Engineer: The target is an archaeal peptidylprolyl isomerase, or possibly one domain of it, and the binder is a 63-residue minibinder.

Target sequence: MSATKKTAAFLILLLFTFSTPGCLEDLVDEVEMYQGETSTVTMEIVHAESAANATMNYTIEIELYHDAAPNHADSFRKHAQQGNYDNVTFHRVIDDFMIQGGDFQNNDGSGGHAAQWYGYCNGSETTEECSSPSSYTLPDEADNGLLHLPCMLSMAKTSQPNTGGSQFFIMPGDITQHTWLDGVHTIFGKVTSGCEYVTTLSEVATDGNDRPVVPVIIVSATASE

Starting binder sequence: MEVEIKEAIKIKENRYLAHLEYIEDDGDSQYYDAQLTYDEEEDVFYLESGNPATEDDSPANYV

Modelled complex:
């Protein structure tokens, strides 16, 4: 390891130089805490046929992890800044699992793209920008030591590497850890306020394609400075 | 027509995410990513929801 380690999420590893079987098991089981650069996005969400019909806003605050997943955090923040999540739904909701949204192109899971060229087009590393923004994908940043714990923000992707775009999912506050997501999907943030609303929204009625019967709509996503 | 569970991941007591293959009588296949509920009394799985998928998909991958 480098002698000049960044102030990263791995401070706990430096504290555990003593090794016994029991102590190592405790350290392996402990969730790594993120301790890097952050920014905040505030989402106003409604559960209604339209924003005009809503009687309640579900406000969540999201903290983005710029050191753990710099490209993912940058892209998500840029989409929020550009209004690209405004009026987009959580098109796929599965109780006891997650809520998924962010397809600003088709609003059904088939679309979306990264906010800029991050060196990848349709999952392939490139030396030139893609011929279309629709082809912008993110390099996987899933090997960052973070786990899909309650309230974590992660990137949706296809079964192929480096295919994250704009679609994301949020773990509800009351789930058990789904460890099969770890190291596959990039965690790039966490809901720090209002995660009880993520849990509530994960329980809404859905149709045979996991789409909320009454829409779950991002009215706005606002990046703070 | 036959239905095969290619892969399944438990998300809660008696609830699973699954990758399914529907094999038609002529050997053609269609794939779905689905939610299943296991009925302990009847020892069967019920389909709760599904979305079209490809052969290479897995319940561990989401779009």

Where does the binder sit?

Analyst: On a site made largely of loops and strands. There the target offers nonpolar side chains such as Ile94, Phe97 and the helical Trp180, an acidic pair in Asp95 and Asp96, and polar loops around Ser159 and Asn209. All structures and outcomes here are computed predictions, not measurements.

Engineer: The starting design is our incumbent, the one to beat. Does changing binder Asn51 to Tyr improve binding?

Analyst: No, the prediction is a regression. Asn51, on the binder's fourth strand, rests against target Asn209 and hydrogen bonds to its backbone, its side chain and neighboring Asp210. The tyrosine candidate has no reliable placement. Its ring probably cannot reproduce the bonds of a compact amide, and Asn51 stays.

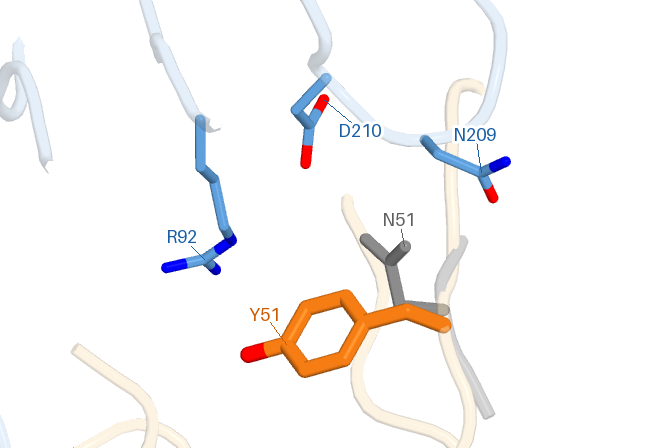
Binder Asn51 to Tyr near target Arg92, Asn209 and Asp210, with the old side chain gray, the new one orange and target residues blue. Only one of the repeated predictions is pictured each time, with dashes for its possible hydrogen bonds; the text counts only contacts that most of the models share.

Engineer: What is the predicted consequence of binder Arg15 to His?

Analyst: Decline. It is a large one. From the second strand, Arg15 makes a salt bridge with target Asp96 and a hydrogen bond to the backbone of target Asp95. Histidine is shorter and mostly uncharged, which may be why this candidate cannot be positioned with confidence. The incumbent stands.

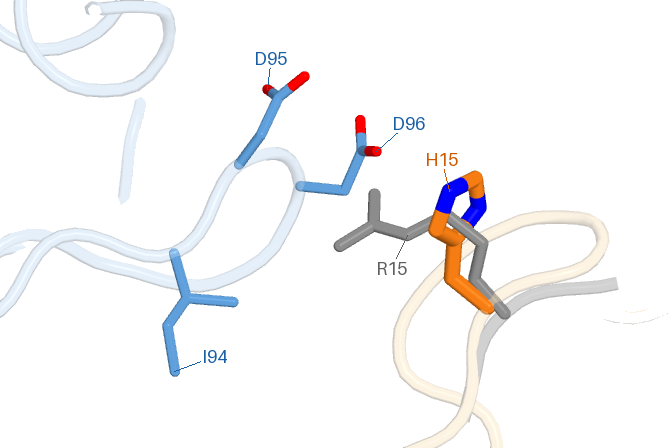
Binder Arg15 to His, overlaid on the incumbent's pose, with target Ile94, Asp95 and Asp96.

Engineer: Is the effect of binder Gly50 to Leu on affinity positive, negative or null?

Analyst: Strongly negative, as modelled, so the edit is dropped. Gly50, on the fourth strand, uses its backbone to hydrogen bond with target Gly208 and Asn209. With leucine the binding arrangement is uncertain. A branched, greasy side chain may be a poor neighbor for this polar loop.

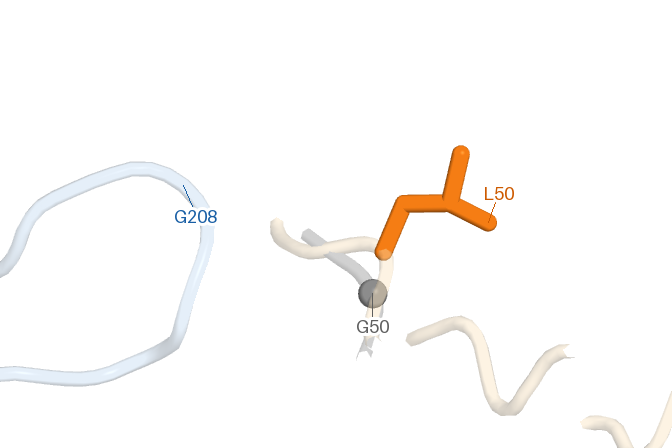
Binder Gly50 to Leu, overlaid on the incumbent's pose, with target Gly208.

Engineer: Can you tell me whether binder Asn61 to Glu damages the interface?

Analyst: Yes, binding is expected to suffer badly. Asn61 lies in the loop that ends the binder, against target Ser159. Glutamate adds length and a negative charge, which this spot may not accommodate, though there is no dependable pose to confirm it. Asn61 remains.

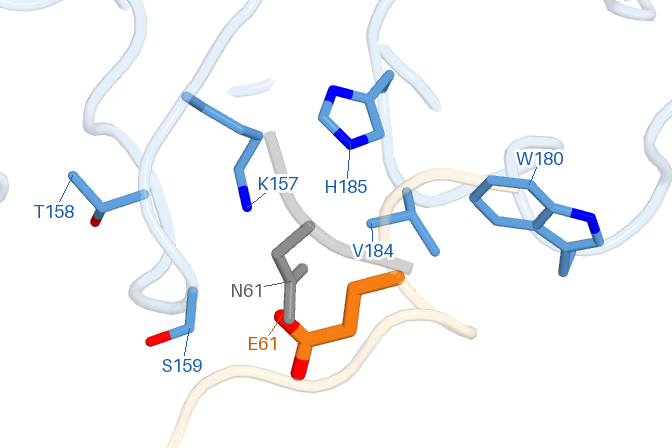
Binder Asn61 to Glu, overlaid on the incumbent's pose, with target Lys157, Thr158, Ser159, Trp180 and His185.

Engineer: Is binder Tyr62 to Asn an improvement?

Analyst: Yes, a predicted improvement. In that same loop, Tyr62 leans on target Arg92, whereas asparagine only grazes it and target Lys157, Thr158, Ser159 and His185. The binder shifts: its Asn61 gains a backbone-to-backbone hydrogen bond with target Ser159, its Val63 meets target His185, and its Ile11 reaches target Trp180 as its Leu17 loses that contact. Removing the ring seems to let neighboring residues settle better. This candidate becomes the incumbent.

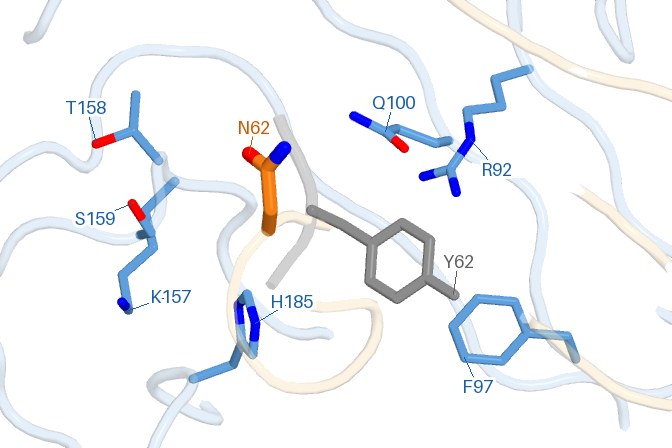
Binder Tyr62 to Asn, with target Arg92, Lys157, Thr158, Ser159 and His185.

Engineer: Give me a verdict on the modelled effect of binder Lys12 to Asn.

Analyst: Decline. The drop is steep, and the lysine stays. Lys12, on the first strand, lies against target Asp96 and forms a salt bridge with it. A short, neutral asparagine cannot supply that charge pairing, which plausibly explains why no trustworthy pose emerges.

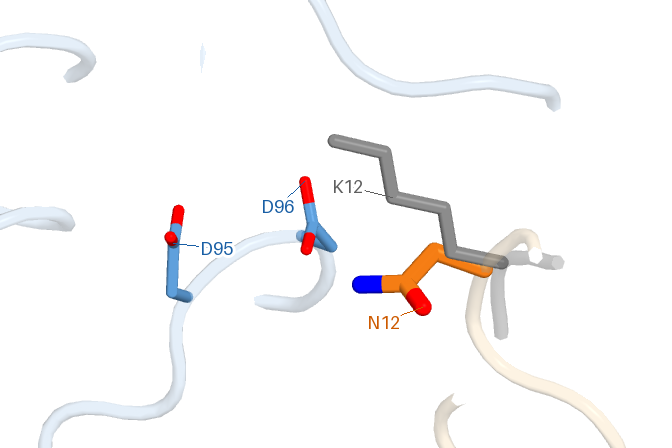
Binder Lys12 to Asn, overlaid on the incumbent's pose, with target Asp95 and Asp96.

Engineer: Is binder Lys10 to Glu positive, negative or null for affinity?

Analyst: Positive, in the prediction. This first-strand position only brushes target Trp180 with either side chain. Elsewhere, binder Val63 picks up contact with target Met98, but the local contacts do not explain why reversing the charge helps. Glu10 is carried forward.

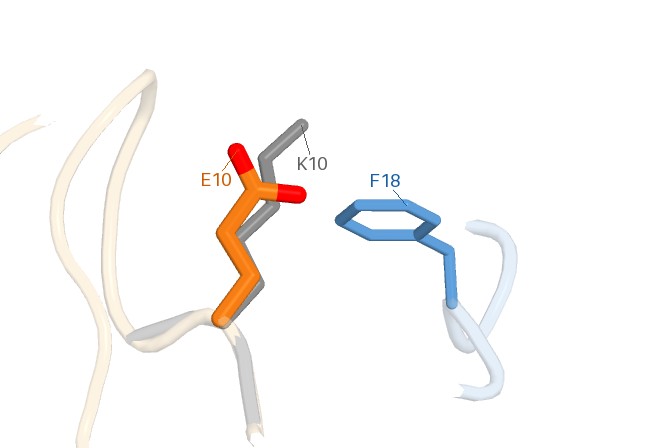
Binder Lys10 to Glu, with the old binder overlaid on the new pose and target Phe18 drawn.

Engineer: Does binder Asn62 to His harm the interface?

Analyst: Yes, predicted binding suffers greatly. Asn62 makes only glancing contact with target Arg92, His185 and the loop around Thr158, and with histidine the binder's placement becomes doubtful. Putting a ring back may disturb how the binder's loop settles. The incumbent keeps Asn62.

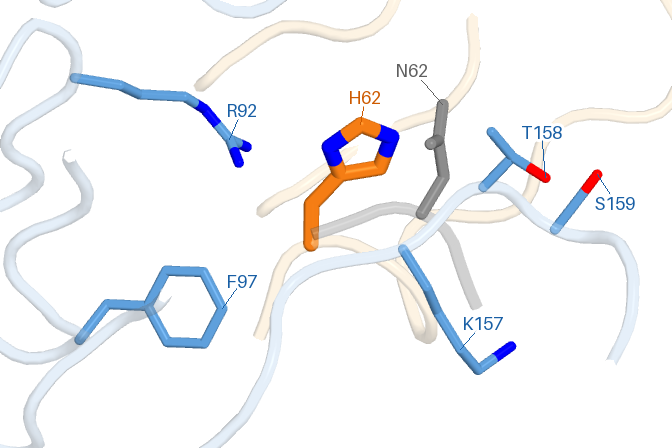
Binder Asn62 to His, overlaid on the incumbent's pose, with target Arg92, Phe97, Lys157, Thr158 and Ser159.

Engineer: Does binder Gln35 to Glu make for better binding?

Analyst: No, a large computed regression. Gln35, on the third strand, sits against target Ile94 and hydrogen bonds to target Asp210. The glutamate candidate has no convincing pose. The shape is nearly the same, so the likely trouble is trading a hydrogen bond donor for a negative charge beside an aspartate. Gln35 is retained.

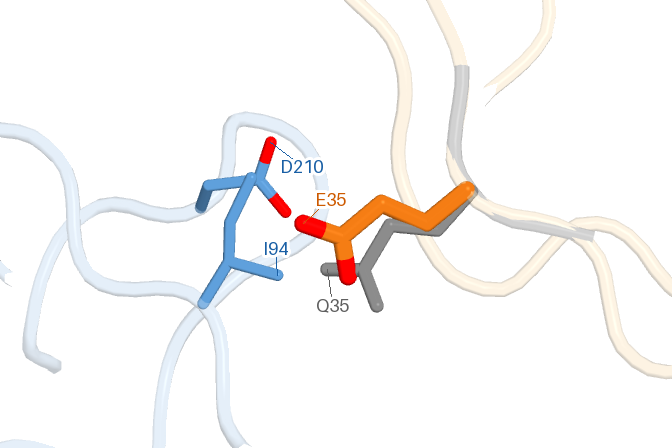
Binder Gln35 to Glu, overlaid on the incumbent's pose, with target Ile94 and Asp210.

Engineer: Sum up the prediction for binder Gly50 to Arg.

Analyst: Improvement. Arginine keeps the backbone hydrogen bonds to target Gly208 and Asn209, while binder Ala60 loses its packing against target Trp180, so the contacts do not account for the gain. A flexible, positive side chain may suit a target loop bearing Asp207 and Asp210 better than leucine does, although leucine belongs to an earlier background. Arg50 joins the incumbent.

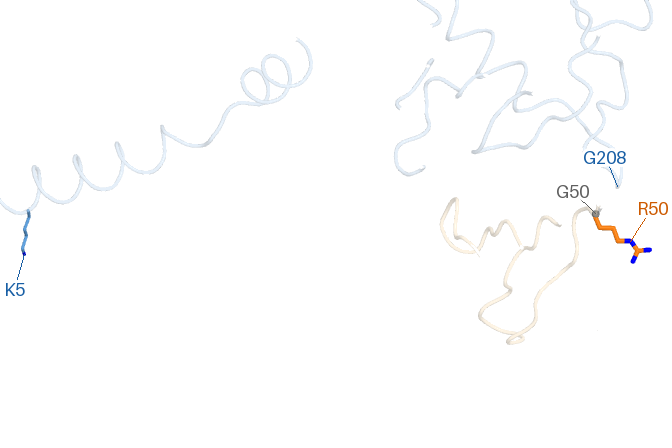
Binder Gly50 to Arg, with target Lys5 and Gly208.

Engineer: And binder Ile9 to Phe: positive, negative or null?

Analyst: Positive for predicted affinity. Both side chains reach from the first strand to target Trp180. With phenylalanine the pose adjusts, and the backbone of binder Ala60 regains a hydrogen bond to target His185 seen in the starting design. An aromatic ring may fit the broad tryptophan surface better. This is the new incumbent.

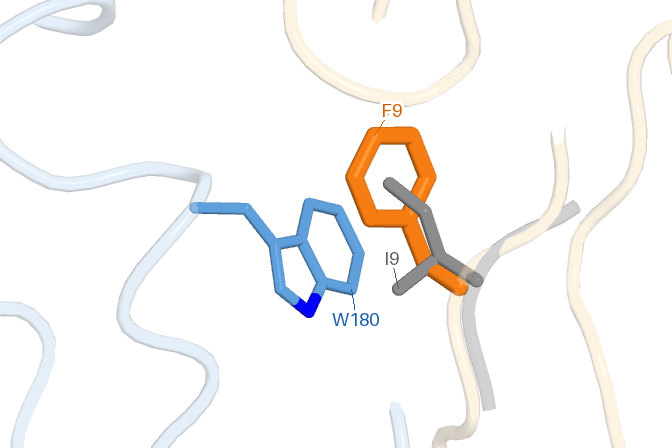
Binder Ile9 to Phe, with target Trp180.

Engineer: Would binder Arg50 to Lys damage the interface?

Analyst: No, binding is expected to hold about level. Lysine makes the same backbone hydrogen bonds to target Gly208 and Asn209. That suggests either long, positive side chain will serve, with no special need for arginine's guanidinium group. With no clear gain, Arg50 stays.

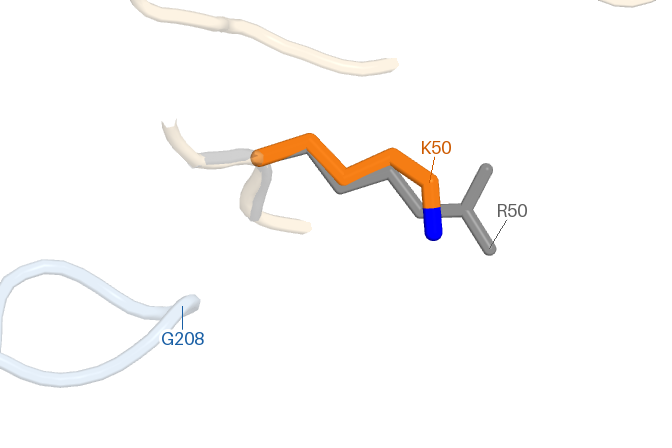
Binder Arg50 to Lys, with target Gly208.

Engineer: Does binder Asp57 to Gly improve on the incumbent?

Analyst: No, it is modelled as a severe regression. Asp57, in the binder's closing loop, hydrogen bonds to target Ser159, which glycine hardly reaches. The binder moves, its Arg15 loses its bonds to target Asp95 and Asp96, and its Arg50 loses the backbone bond to target Asn209. The aspartate may steady the whole arrangement, while glycine may add unhelpful flexibility. The edit is set aside.

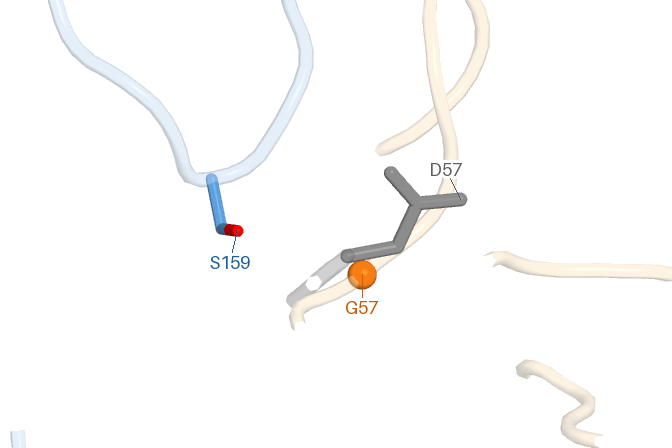
Binder Asp57 to Gly, with the old binder overlaid on the new pose and target Ser159 drawn.

Engineer: What verdict describes the computed effect of binder Asn62 to Tyr?

Analyst: Decline. In the incumbent, Asn62 rests against target Thr158, while tyrosine returns to target Arg92. Asparagine thus beats tyrosine in two backgrounds, and it stays. Bulk alone is unlikely to be the reason, since the smaller histidine brings a steeper drop in its own comparison.

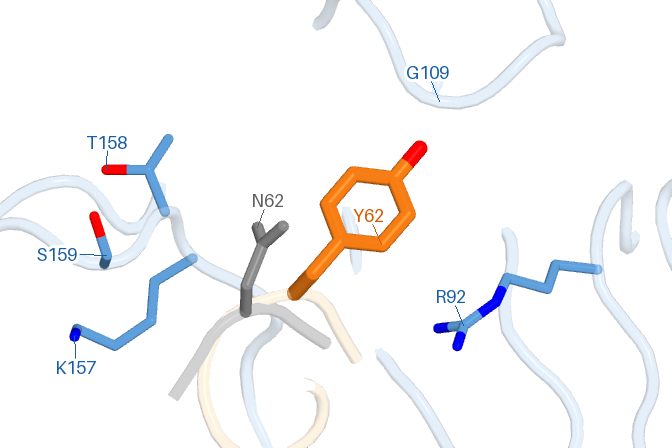
Binder Asn62 to Tyr, with target Arg92, Gly109, Lys157, Thr158 and Ser159.

Engineer: Is the effect of binder Phe9 to Asp positive, negative or null?

Analyst: Sharply negative for predicted affinity. Aspartate still lies against target Trp180, but binder Asp57 loses its hydrogen bond to target Ser159. A small charged group is probably a poor partner for the indole ring compared with phenylalanine or isoleucine, so a contact can persist without being favorable. Phe9 is kept.

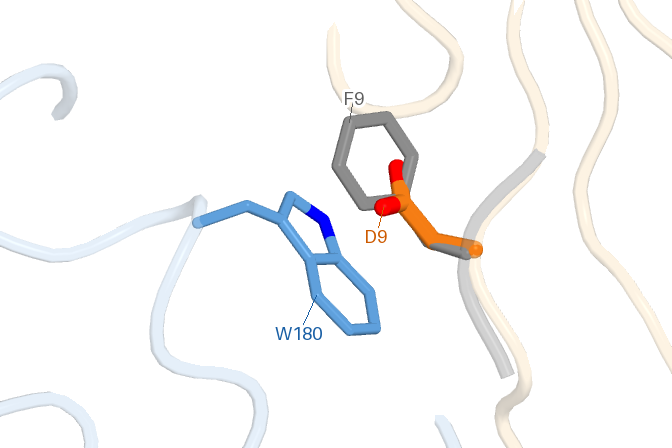
Binder Phe9 to Asp, with target Trp180.

Engineer: Which design comes out best overall?

Analyst: The one carrying Ile9 to Phe, Lys10 to Glu, Gly50 to Arg and Tyr62 to Asn. Its predicted binding is far better than the starting design's, and its interface is modelled with confidence.

Final binder sequence: MEVEIKEAFEIKENRYLAHLEYIEDDGDSQYYDAQLTYDEEEDVFYLESRNPATEDDSPANNV

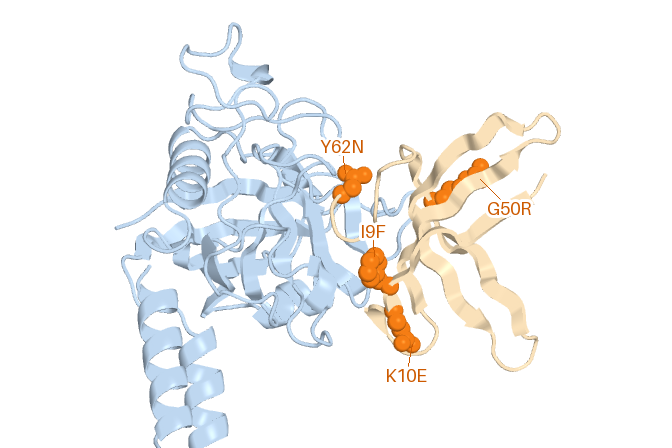
The whole final complex, with the target pale blue, the binder pale orange and side chains that differ from the start as orange spheres.

Engineer: So what does this target want from a binder?

Analyst: The predictions favor positive charges at binder Lys12 and Arg15, facing target Asp96, and neutral amides at binder Gln35 and Asn51, bonding to target Asp210. Binder position 50 holds the same target loop through its backbone and does best with arginine or lysine. Target Trp180 is best served by a nonpolar partner at binder position 9, with phenylalanine ahead of isoleucine. Binder Ile11, Leu17 and Val63 add nonpolar packing and Ser49 a hydrogen bond, though no edit tests them.

Along target Thr158 and Ser159, the predictions prefer small polar side chains in the binder's loop: Asp57, Asn61 and Asn62. They also prefer glutamate to lysine at binder position 10, for unclear reasons. They weigh against neutralizing binder positions 12 or 15, and against aspartate at 9, glutamate at 35 or 61, leucine at 50, tyrosine at 51, glycine at 57, and histidine or tyrosine at 62.